Scientist: How does a nanobody grip a site where aromatic and aliphatic side chains lie beside polar loops? It has to cover the greasy surface without stranding groups that need hydrogen bonds. The target is a DUF4440 domain-containing protein from Sorangium cellulosum.

Target sequence: MAPRTSMTDEHPAFGQAIRDVMERRARALVTRDLAELALLLADDFSYVNSQGTLWGKAEYLTAVDGGALRWSAQTAEEVGVRGYGDLAVVTCVVRDEGTWHGEPFSARFRSTQVYARREGVWRYIAGQSTGLDQG

Starting nanobody: QVQLVETGGGLVQAGGSLRLSCATSGFTVSKYVSGWYRQAPGKERELVASITPSGKIKYADSVKGRFTISRDNAKNTISLEMNSLKPDDTAVYYCNIEGPPLLGFNNWGQGTQVTVSS

Co-folded model of the target and the binder:
Amino acid sequence: MAPRTSMTDEHPAFGQAIRDVMERRARALVTRDLAELALLLADDFSYVNSQGTLWGKAEYLTAVDGGALRWSAQTAEEVGVRGYGDLAVVTCVVRDEGTWHGEPFSARFRSTQVYARREGVWRYIAGQSTGLDQG
Amino acid sequence: QVQLVETGGGLVQAGGSLRLSCATSGFTVSKYVSGWYRQAPGKERELVASITPSGKIKYADSVKGRFTISRDNAKNTISLEMNSLKPDDTAVYYCNIEGPPLLGFNNWGQGTQVTVSS
């Protein structure tokens, strides 16, 4: 009787790889490490903010570089990761803390994030956030 | 749910005064840059006055010395006292709460009409 190929498990190590990317991205925002942030974002990265405005990679990086928004922390809670081969979908609650033009700022968002593995490397390719009750 | 509601608009003669109020709910107004904008027919919406969490205030040049912005943290409101009104002040006035554009935390009220007659 010939050997049978086993079914591929849907829970590979990508979950930890995705969480690692998320943690590196949060740290890069806090330290303003633009080179690291640029490596973690795909070249075709897009982000839709809580008002529906679409940001490309270059605009996103320029906004971070500009320094008007400074993160002291970005944390993720309620993190769920679902894998689909070379794609992963993350749902979470993101808390951003820091300053906006030197004034304290804090906000929470419901976020969906998509990650893609290309040439063995996971990168953030698309995200969208909806504002949560701030009060 | 975030809400901003403007009141206090109306018709007033040149030289008169009005006080606009913006009731806010769903957030703590003192944590954000907040302010008043206006839009006259055929013109772009323009900043009138803003106040930061630390209390730093800015005014458009056209209203300096005549308009006063204030914030009441206990009532979660922002106000605009308008004195020495001119026909050129005629516009719809909007309350606005602004955070970082990258994050998209930017909310507007419905507007209140101010009409200044000669």
């Amino acid at each position: 009787m010939a050997p049978r190929t086993s079914m591929t498990d849907e829970h590979p190590a990508f979950g930890q790889a995705i969480r690692d990317v998320m943690e590196r991205r949060a740290r890069a925002l806090v330290t303003r490490d633009l080179a690291e942030l640029a490596l973690l974002l795909a070249d075709d990265f897009s982000y839709v903010n809580s008002q529906g405005t679409l940001w490309g990679k270059a605009e996103y990086l320029t906004a971070v570089d500009g320094g008007a928004l400074r993160w002291s922390a970005q944390t993720a809670e309620e993190v769920g990761v679902r894998g689909y081969g070379d794609l992963a979908v993350v749902t979470c609650v993101v808390r951003d803390e820091g300053t906006w033009h030197g004034e304290p700022f804090s906000a929470r968002f419901r976020s969906t994030q998509v990650y893609a593995r290309r040439e063995g490397v996971w990168r953030y390719i698309a995200g969208q956030s909806t504002g949560l009750d701030q009060g | 749910q975030v809400q901003l509601v403007e009141t206090g608009g109306g018709l007033v003669q040149a030289g008169g005064s009005l006080r606009l109020s913006c009731a806010t709910s769903g957030f703590t107004v003192s944590k954000y840059v907040s302010g008043w904008y206006r839009q006259a027919p055929g013109k772009e919406r323009e900043l009138v006055a803003s106040i930061t969490p630390s209390g730093k205030i800015k005014y458009a040049d056209s209203v300096k010395g005549r308009f006063t912005i204030s914030r009441d943290n206990a009532k979660n409101t922002i106000s605009l006292e308008m004195n020495s009104l001119k026909p050129d002040d005629t516009a719809v006035y909007y309350c606005n709460i602004e955070g970082p554009p990258l994050l998209g935390f930017n909310n507007w009220g419905q507007g209140t009409q101010v009409t200044v007659s000669s």

Colleague: All structures and binding outcomes here are computed predictions, with nothing measured. Numbering is sequential along each chain, not an antibody scheme. Each step alters the template, the best design so far.

Scientist: What does P100->G + L102->Y do in the binder's CDR3?

Colleague: It ranks far worse. In the template, P100 rests against target L69, W100 and F105, and L102 against target W55, Y60 and A63. The variant cannot be placed reliably. Glycine may loosen the loop, or tyrosine may crowd it.

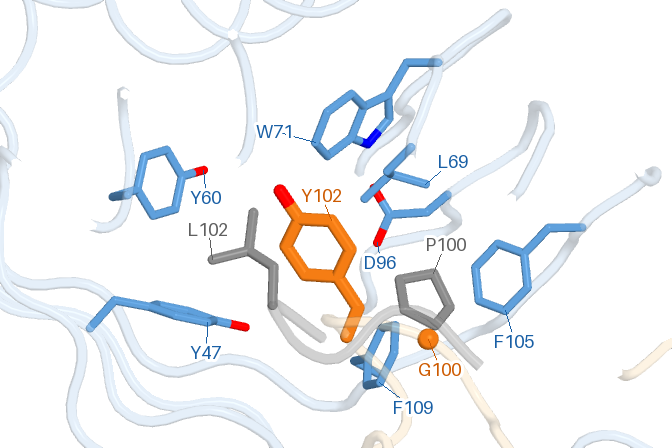
P100->G + L102->Y laid onto the earlier pose, with old side chains gray, new ones orange and target residues, including Y60, L69 and W71, blue. Each close-up shows one of several predicted models, with close polar atoms joined by dashes; only those that persist from model to model count as bonds in the text.

Scientist: And Y32->F + E98->R, in CDR1 and CDR3?

Colleague: That ranks better and becomes the template. Where E98 only grazes target W100, R98 makes a backbone hydrogen bond with it. Position 32 trades packing against target F105 for a light touch on W100. Binder T52 moves from target E103 to H101, and binder V33 gains target W100 and H101. Closer engagement of that loop may outweigh the lost hydrogen bonds to E103, but neither change can be credited alone.

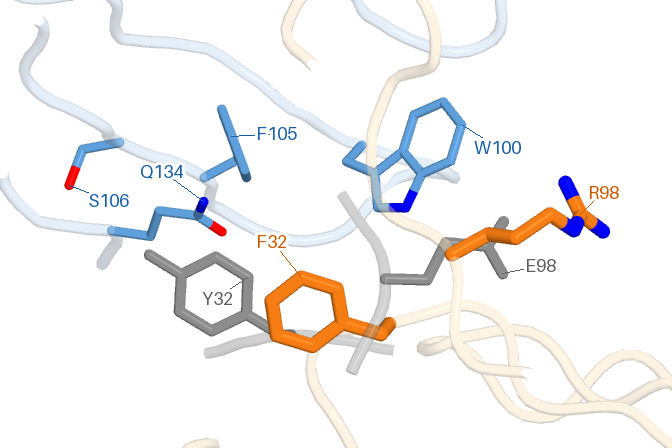
Y32->F + E98->R beside target W100, F105 and Q134.

Scientist: What about P101->I + L103->I in CDR3?

Colleague: The pair ranks far worse, with no dependable pose. The template's P101 and L103 make backbone hydrogen bonds to target N49 and S50, respectively, amid hydrophobic packing. Isoleucine is greasy too, but it branches next to the backbone and may distort this turn.

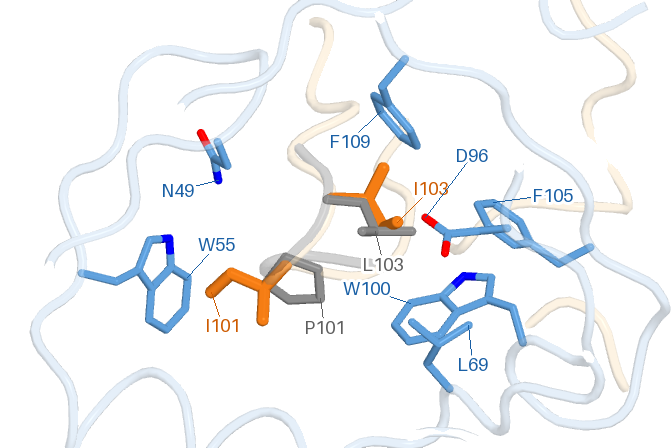
P101->I + L103->I near target N49, W55 and F109.

Scientist: How does S54->G + L102->I fare, in CDR2 and CDR3?

Colleague: It ranks better, and both changes carry forward. Position 54 nearly lets go of target E103, while I102 keeps leucine's contacts with target Y60, A63 and W71 but drops W55. These contacts don't explain the gain.

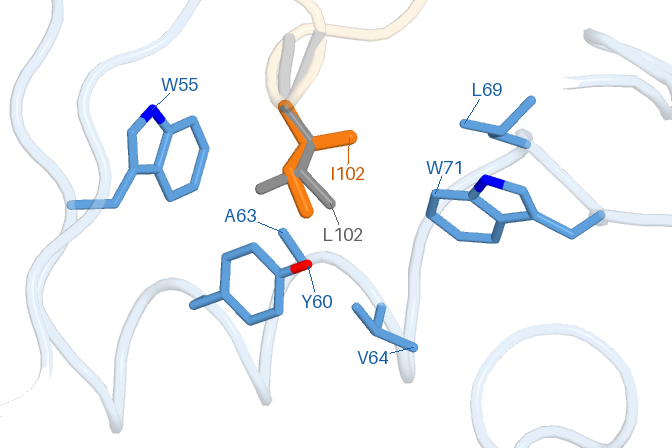
L102->I among target W55, Y60, A63 and W71.

Scientist: Then G54->L + P100->L, in the same loops?

Colleague: Far worse than the template. L54 gains packing and a backbone hydrogen bond with target E103, but position 100 loses target L69. Binder R98 and P101 also lose their backbone hydrogen bonds, which suggests that proline's ring helps position its neighbours.

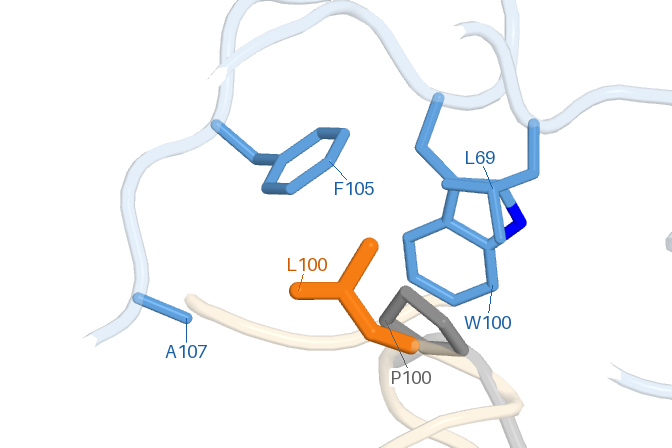
P100->L beside target L69, W100 and F105.

Scientist: What happens with G99->D + G104->Y in CDR3?

Colleague: It ranks far worse, and its placement is uncertain. Originally G99 brushes target W100, and G104 makes a backbone hydrogen bond to target Q51. Either glycine may allow a bend or close approach that a side chain obstructs.

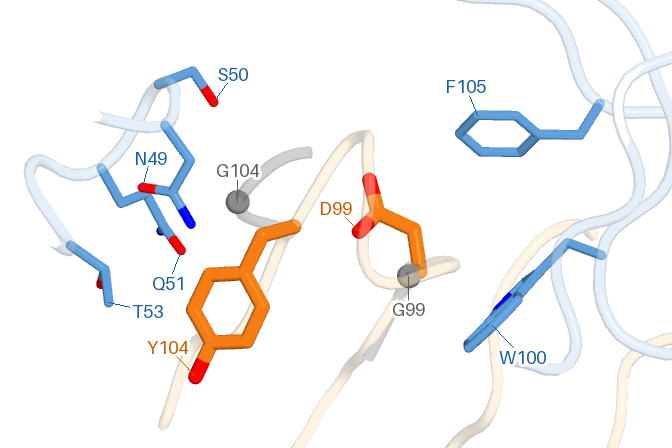
G99->D + G104->Y laid onto the earlier pose, near target S50, Q51 and W100.

Scientist: And P100->S + N107->D, also in CDR3?

Colleague: This too ranks far worse, without a trustworthy pose. Serine removes the ring lying against target L69, W100 and F105, while aspartate puts a charge where N107 hydrogen-bonds to target Q51. Either could be responsible.

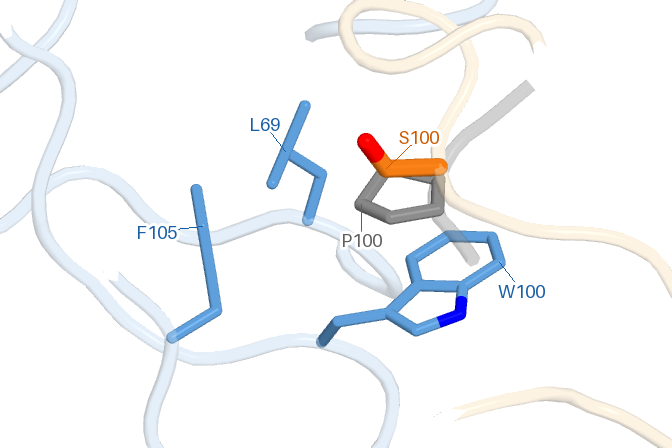
P100->S with target L69, W100 and F105.

Scientist: How about F32->L + L103->Y, in CDR1 and CDR3?

Colleague: The design ranks worse. Y103 adds hydrogen bonds to target W71 and D96, but position 32 gives up target F105, and binder R98 loses its bond to target W100. The new polar contacts may not repay those losses and the cost of burying a hydroxyl.

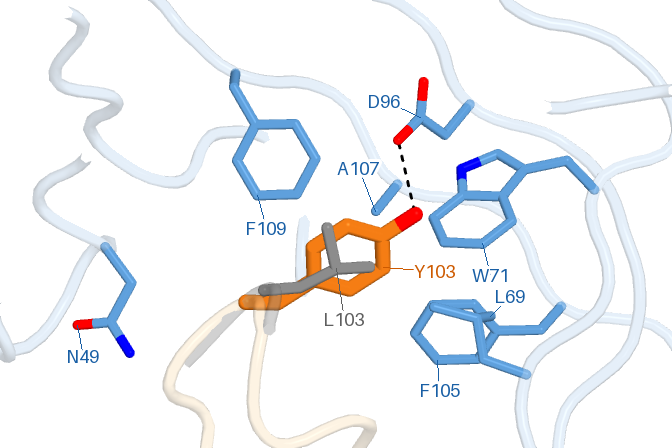
L103->Y among target L69, W71, D96 and F109.

Scientist: What does G99->L do alone?

Colleague: It ranks far worse. Instead of skimming target W100, position 99 presses against target F105, and the pose shifts. Binder V33 leaves target W100 and H101, and binder P53 leaves H101 as well. There seems to be no room for leucine in the template's arrangement.

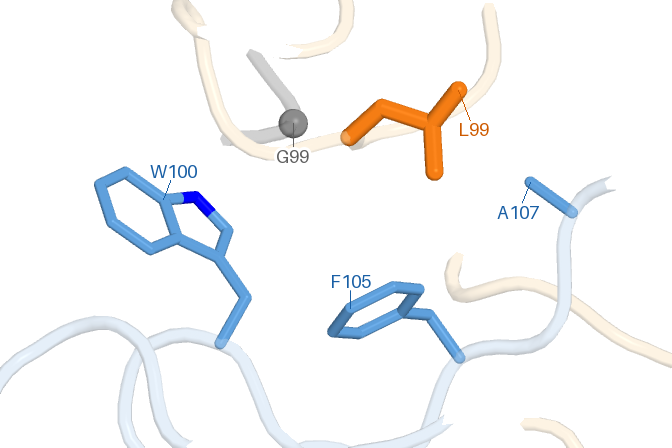
G99->L near target W100, F105 and A107.

Scientist: And G99->S + L103->F, within CDR3?

Colleague: Again the ranking is far worse. S99 meets target F105, and F103 extends leucine's contacts to target W71 and D96. However, binder R98 and N107 lose their hydrogen bonds to target W100 and Q51. Extra bulk at either position may displace the loop.

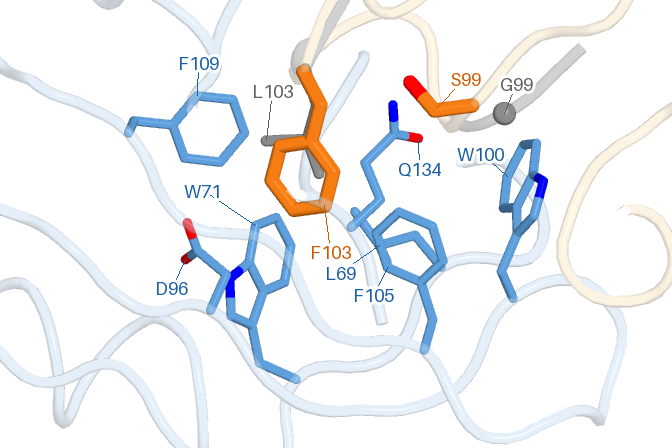
G99->S + L103->F beside target W71, D96, W100 and F105.

Scientist: What of K31->W + I102->W, in CDR1 and CDR3?

Colleague: That ranks far worse, and no reliable complex emerges. The template's K31 lightly touches target W100 and F105, while I102 nestles against target Y60, A63 and W71. Tryptophan may overfill that hollow, though the change at 31 could also matter.

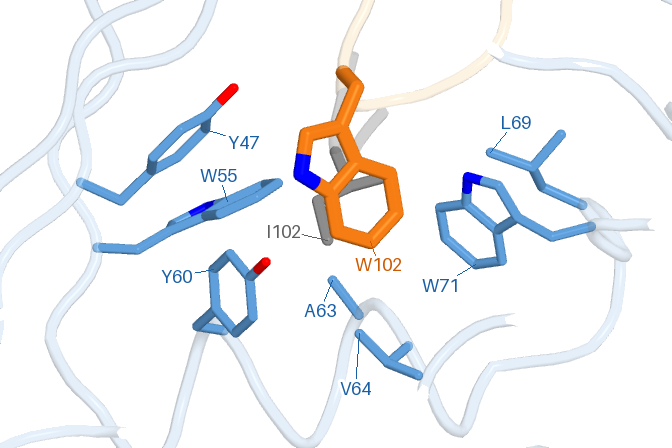
I102->W among target Y47, W55, Y60 and W71.

Scientist: Suppose CDR3 takes P101->F + I102->V?

Colleague: It ranks far worse. F101 takes over target Y60, A63 and W71 from position 102, and V102 takes the backbone pairing with target S50 from binder L103. The loop appears to slip by one residue, and binder R98 loses its bond to target W100.

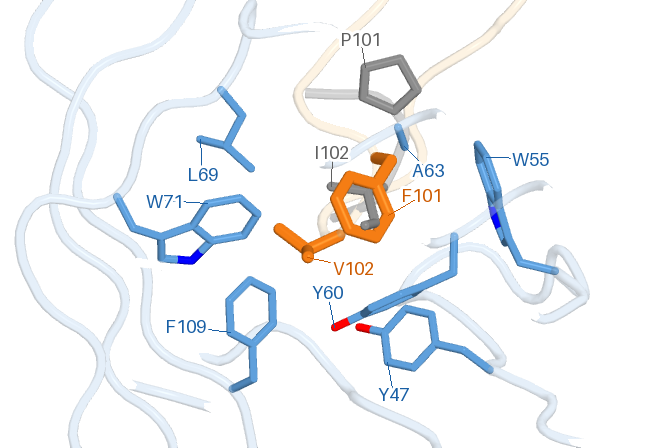
P101->F + I102->V near target W55, Y60, W71 and F109.

Scientist: And P53->S + N106->H, in CDR2 and CDR3?

Colleague: A far worse ranking results. P53 leans on target H101 and E103, whereas serine finds no lasting partner. H106 touches target Q51 but lacks the earlier backbone hydrogen bond. Binder V33 and R98 lose contacts too, so the hold around target W100 probably loosens, despite a new bond from binder T28 to target E103.

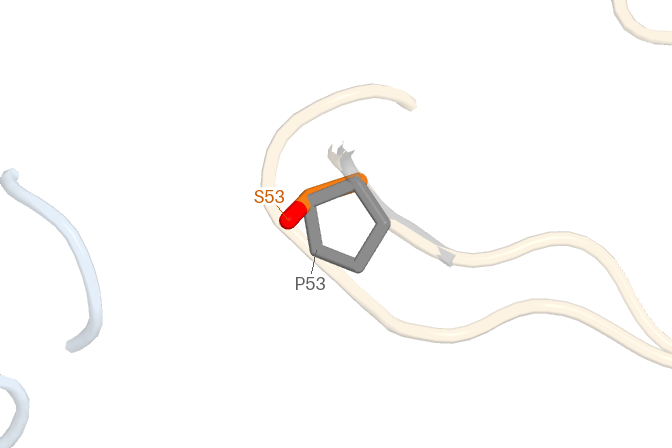
P53->S, with the old binder laid onto the new pose and no target residue close enough to draw.

Scientist: What does L103->P do in CDR3?

Colleague: It ranks better and becomes the template. P103 keeps the backbone hydrogen bonding to target S50 and the contact with F109, exchanging target L69 and F105 for A107. Binder K31 gains a hydrogen bond to the backbone of target P104, although binder G104 loses its bond to target Q51. Proline restricts backbone rotation, so it may hold the loop in a shape that already fits.

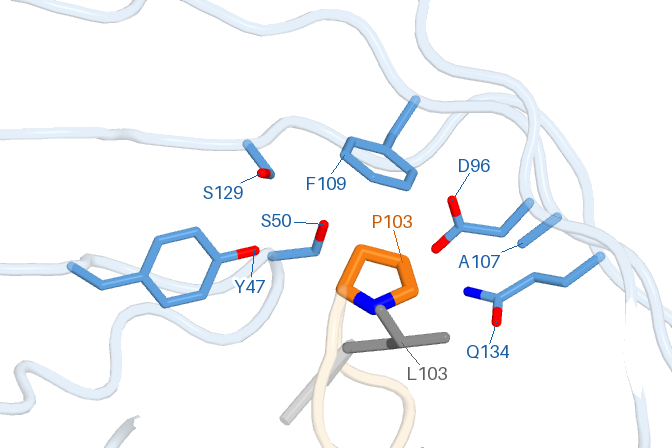
L103->P beside target S50, A107 and F109.

Scientist: How does T52->G + N107->R fare, in CDR2 and CDR3?

Colleague: It ranks far worse. R107 turns a faint contact with target Q51 into a hydrogen bond, but glycine forfeits threonine's packing against target H101. Binder K31 loses its bond to target P104, and binder F32 leaves target Q134 and G135, suggesting less support from the flanking loops.

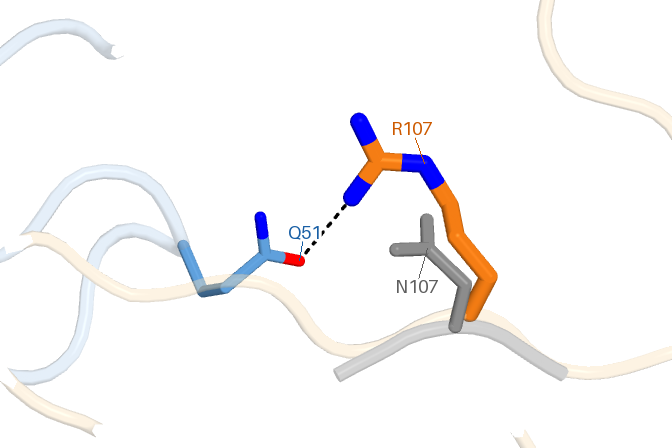
N107->R beside target Q51.

Scientist: And T52->R + P100->K, in those same loops?

Colleague: Far worse, with no credible placement. Long, charged side chains replace compact ones lying against target H101 and the target's L69, W100 and F105 patch. Burying lysine on that patch would probably be costly, though arginine may contribute.

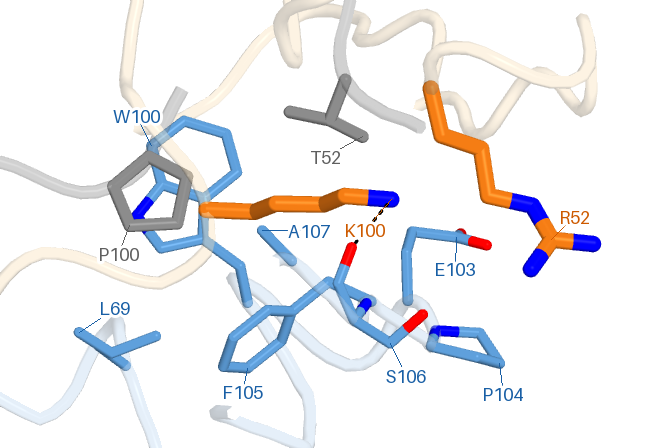
T52->R + P100->K near target L69, W100, E103 and F105.

Scientist: What about F105->Y in the binder's CDR3?

Colleague: It ranks worse. Tyrosine keeps target Q134, adds target F105 and A107, and hydrogen-bonds to the backbone of target D133. Meanwhile binder F32 loses target G135, and binder P103 loses target A107. Accommodating the hydroxyl may disturb those neighbours.

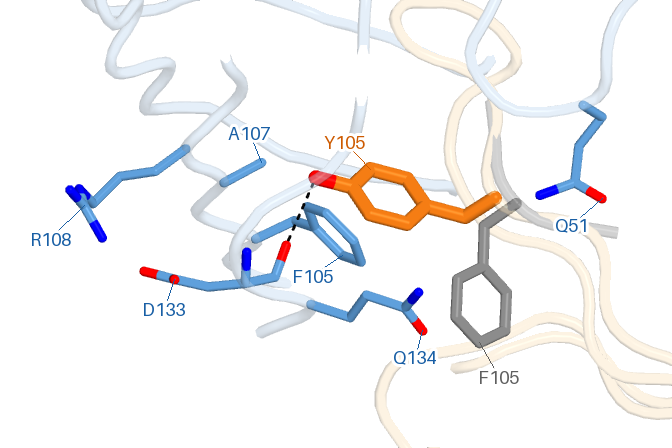
Binder F105->Y with target A107, D133 and Q134.

Scientist: Which design comes out best overall?

Colleague: The one carrying Y32->F + S54->G + E98->R + L102->I + L103->P. It ranks far better than the start, and its interface is predicted with confidence.

Its sequence: QVQLVETGGGLVQAGGSLRLSCATSGFTVSKFVSGWYRQAPGKERELVASITPGGKIKYADSVKGRFTISRDNAKNTISLEMNSLKPDDTAVYYCNIRGPPIPGFNNWGQGTQVTVSS

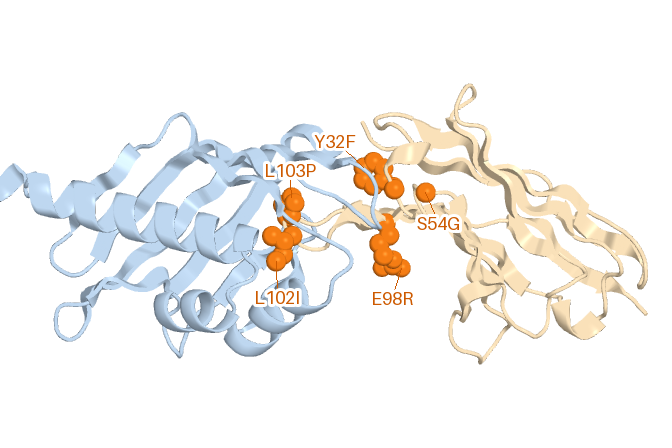
The whole final complex, target pale blue and binder pale orange, with side chains that differ from the start as orange spheres.

Scientist: So what does this target want from a binder?

Colleague: The predictions favor a compact, hydrophobic, proline-rich CDR3 tip. Binder P100 and P101 cover target L69, W100, F105 and W55. The medium-sized aliphatic I102 fits among target Y47, W55, Y60 and W71, and binder P103 meets target A107 and F109. Backbone hydrogen bonds serve the polar groups, linking binder R98, P101, P103, G104 and N106 to target W100, N49, S50, Q134 and Q51, respectively.

Around that tip, they favor compact V33, T52 and P53 against target H101, K31 reaching target P104, and phenylalanines at binder 32 and 105 against target Q134. They disfavor replacing binder G99, P100 or P101, putting aromatics at 101 to 103, and trimming T52 or P53, though most of that evidence comes from paired changes. They also disfavor gaining a hydrogen bond at the expense of the surrounding fit.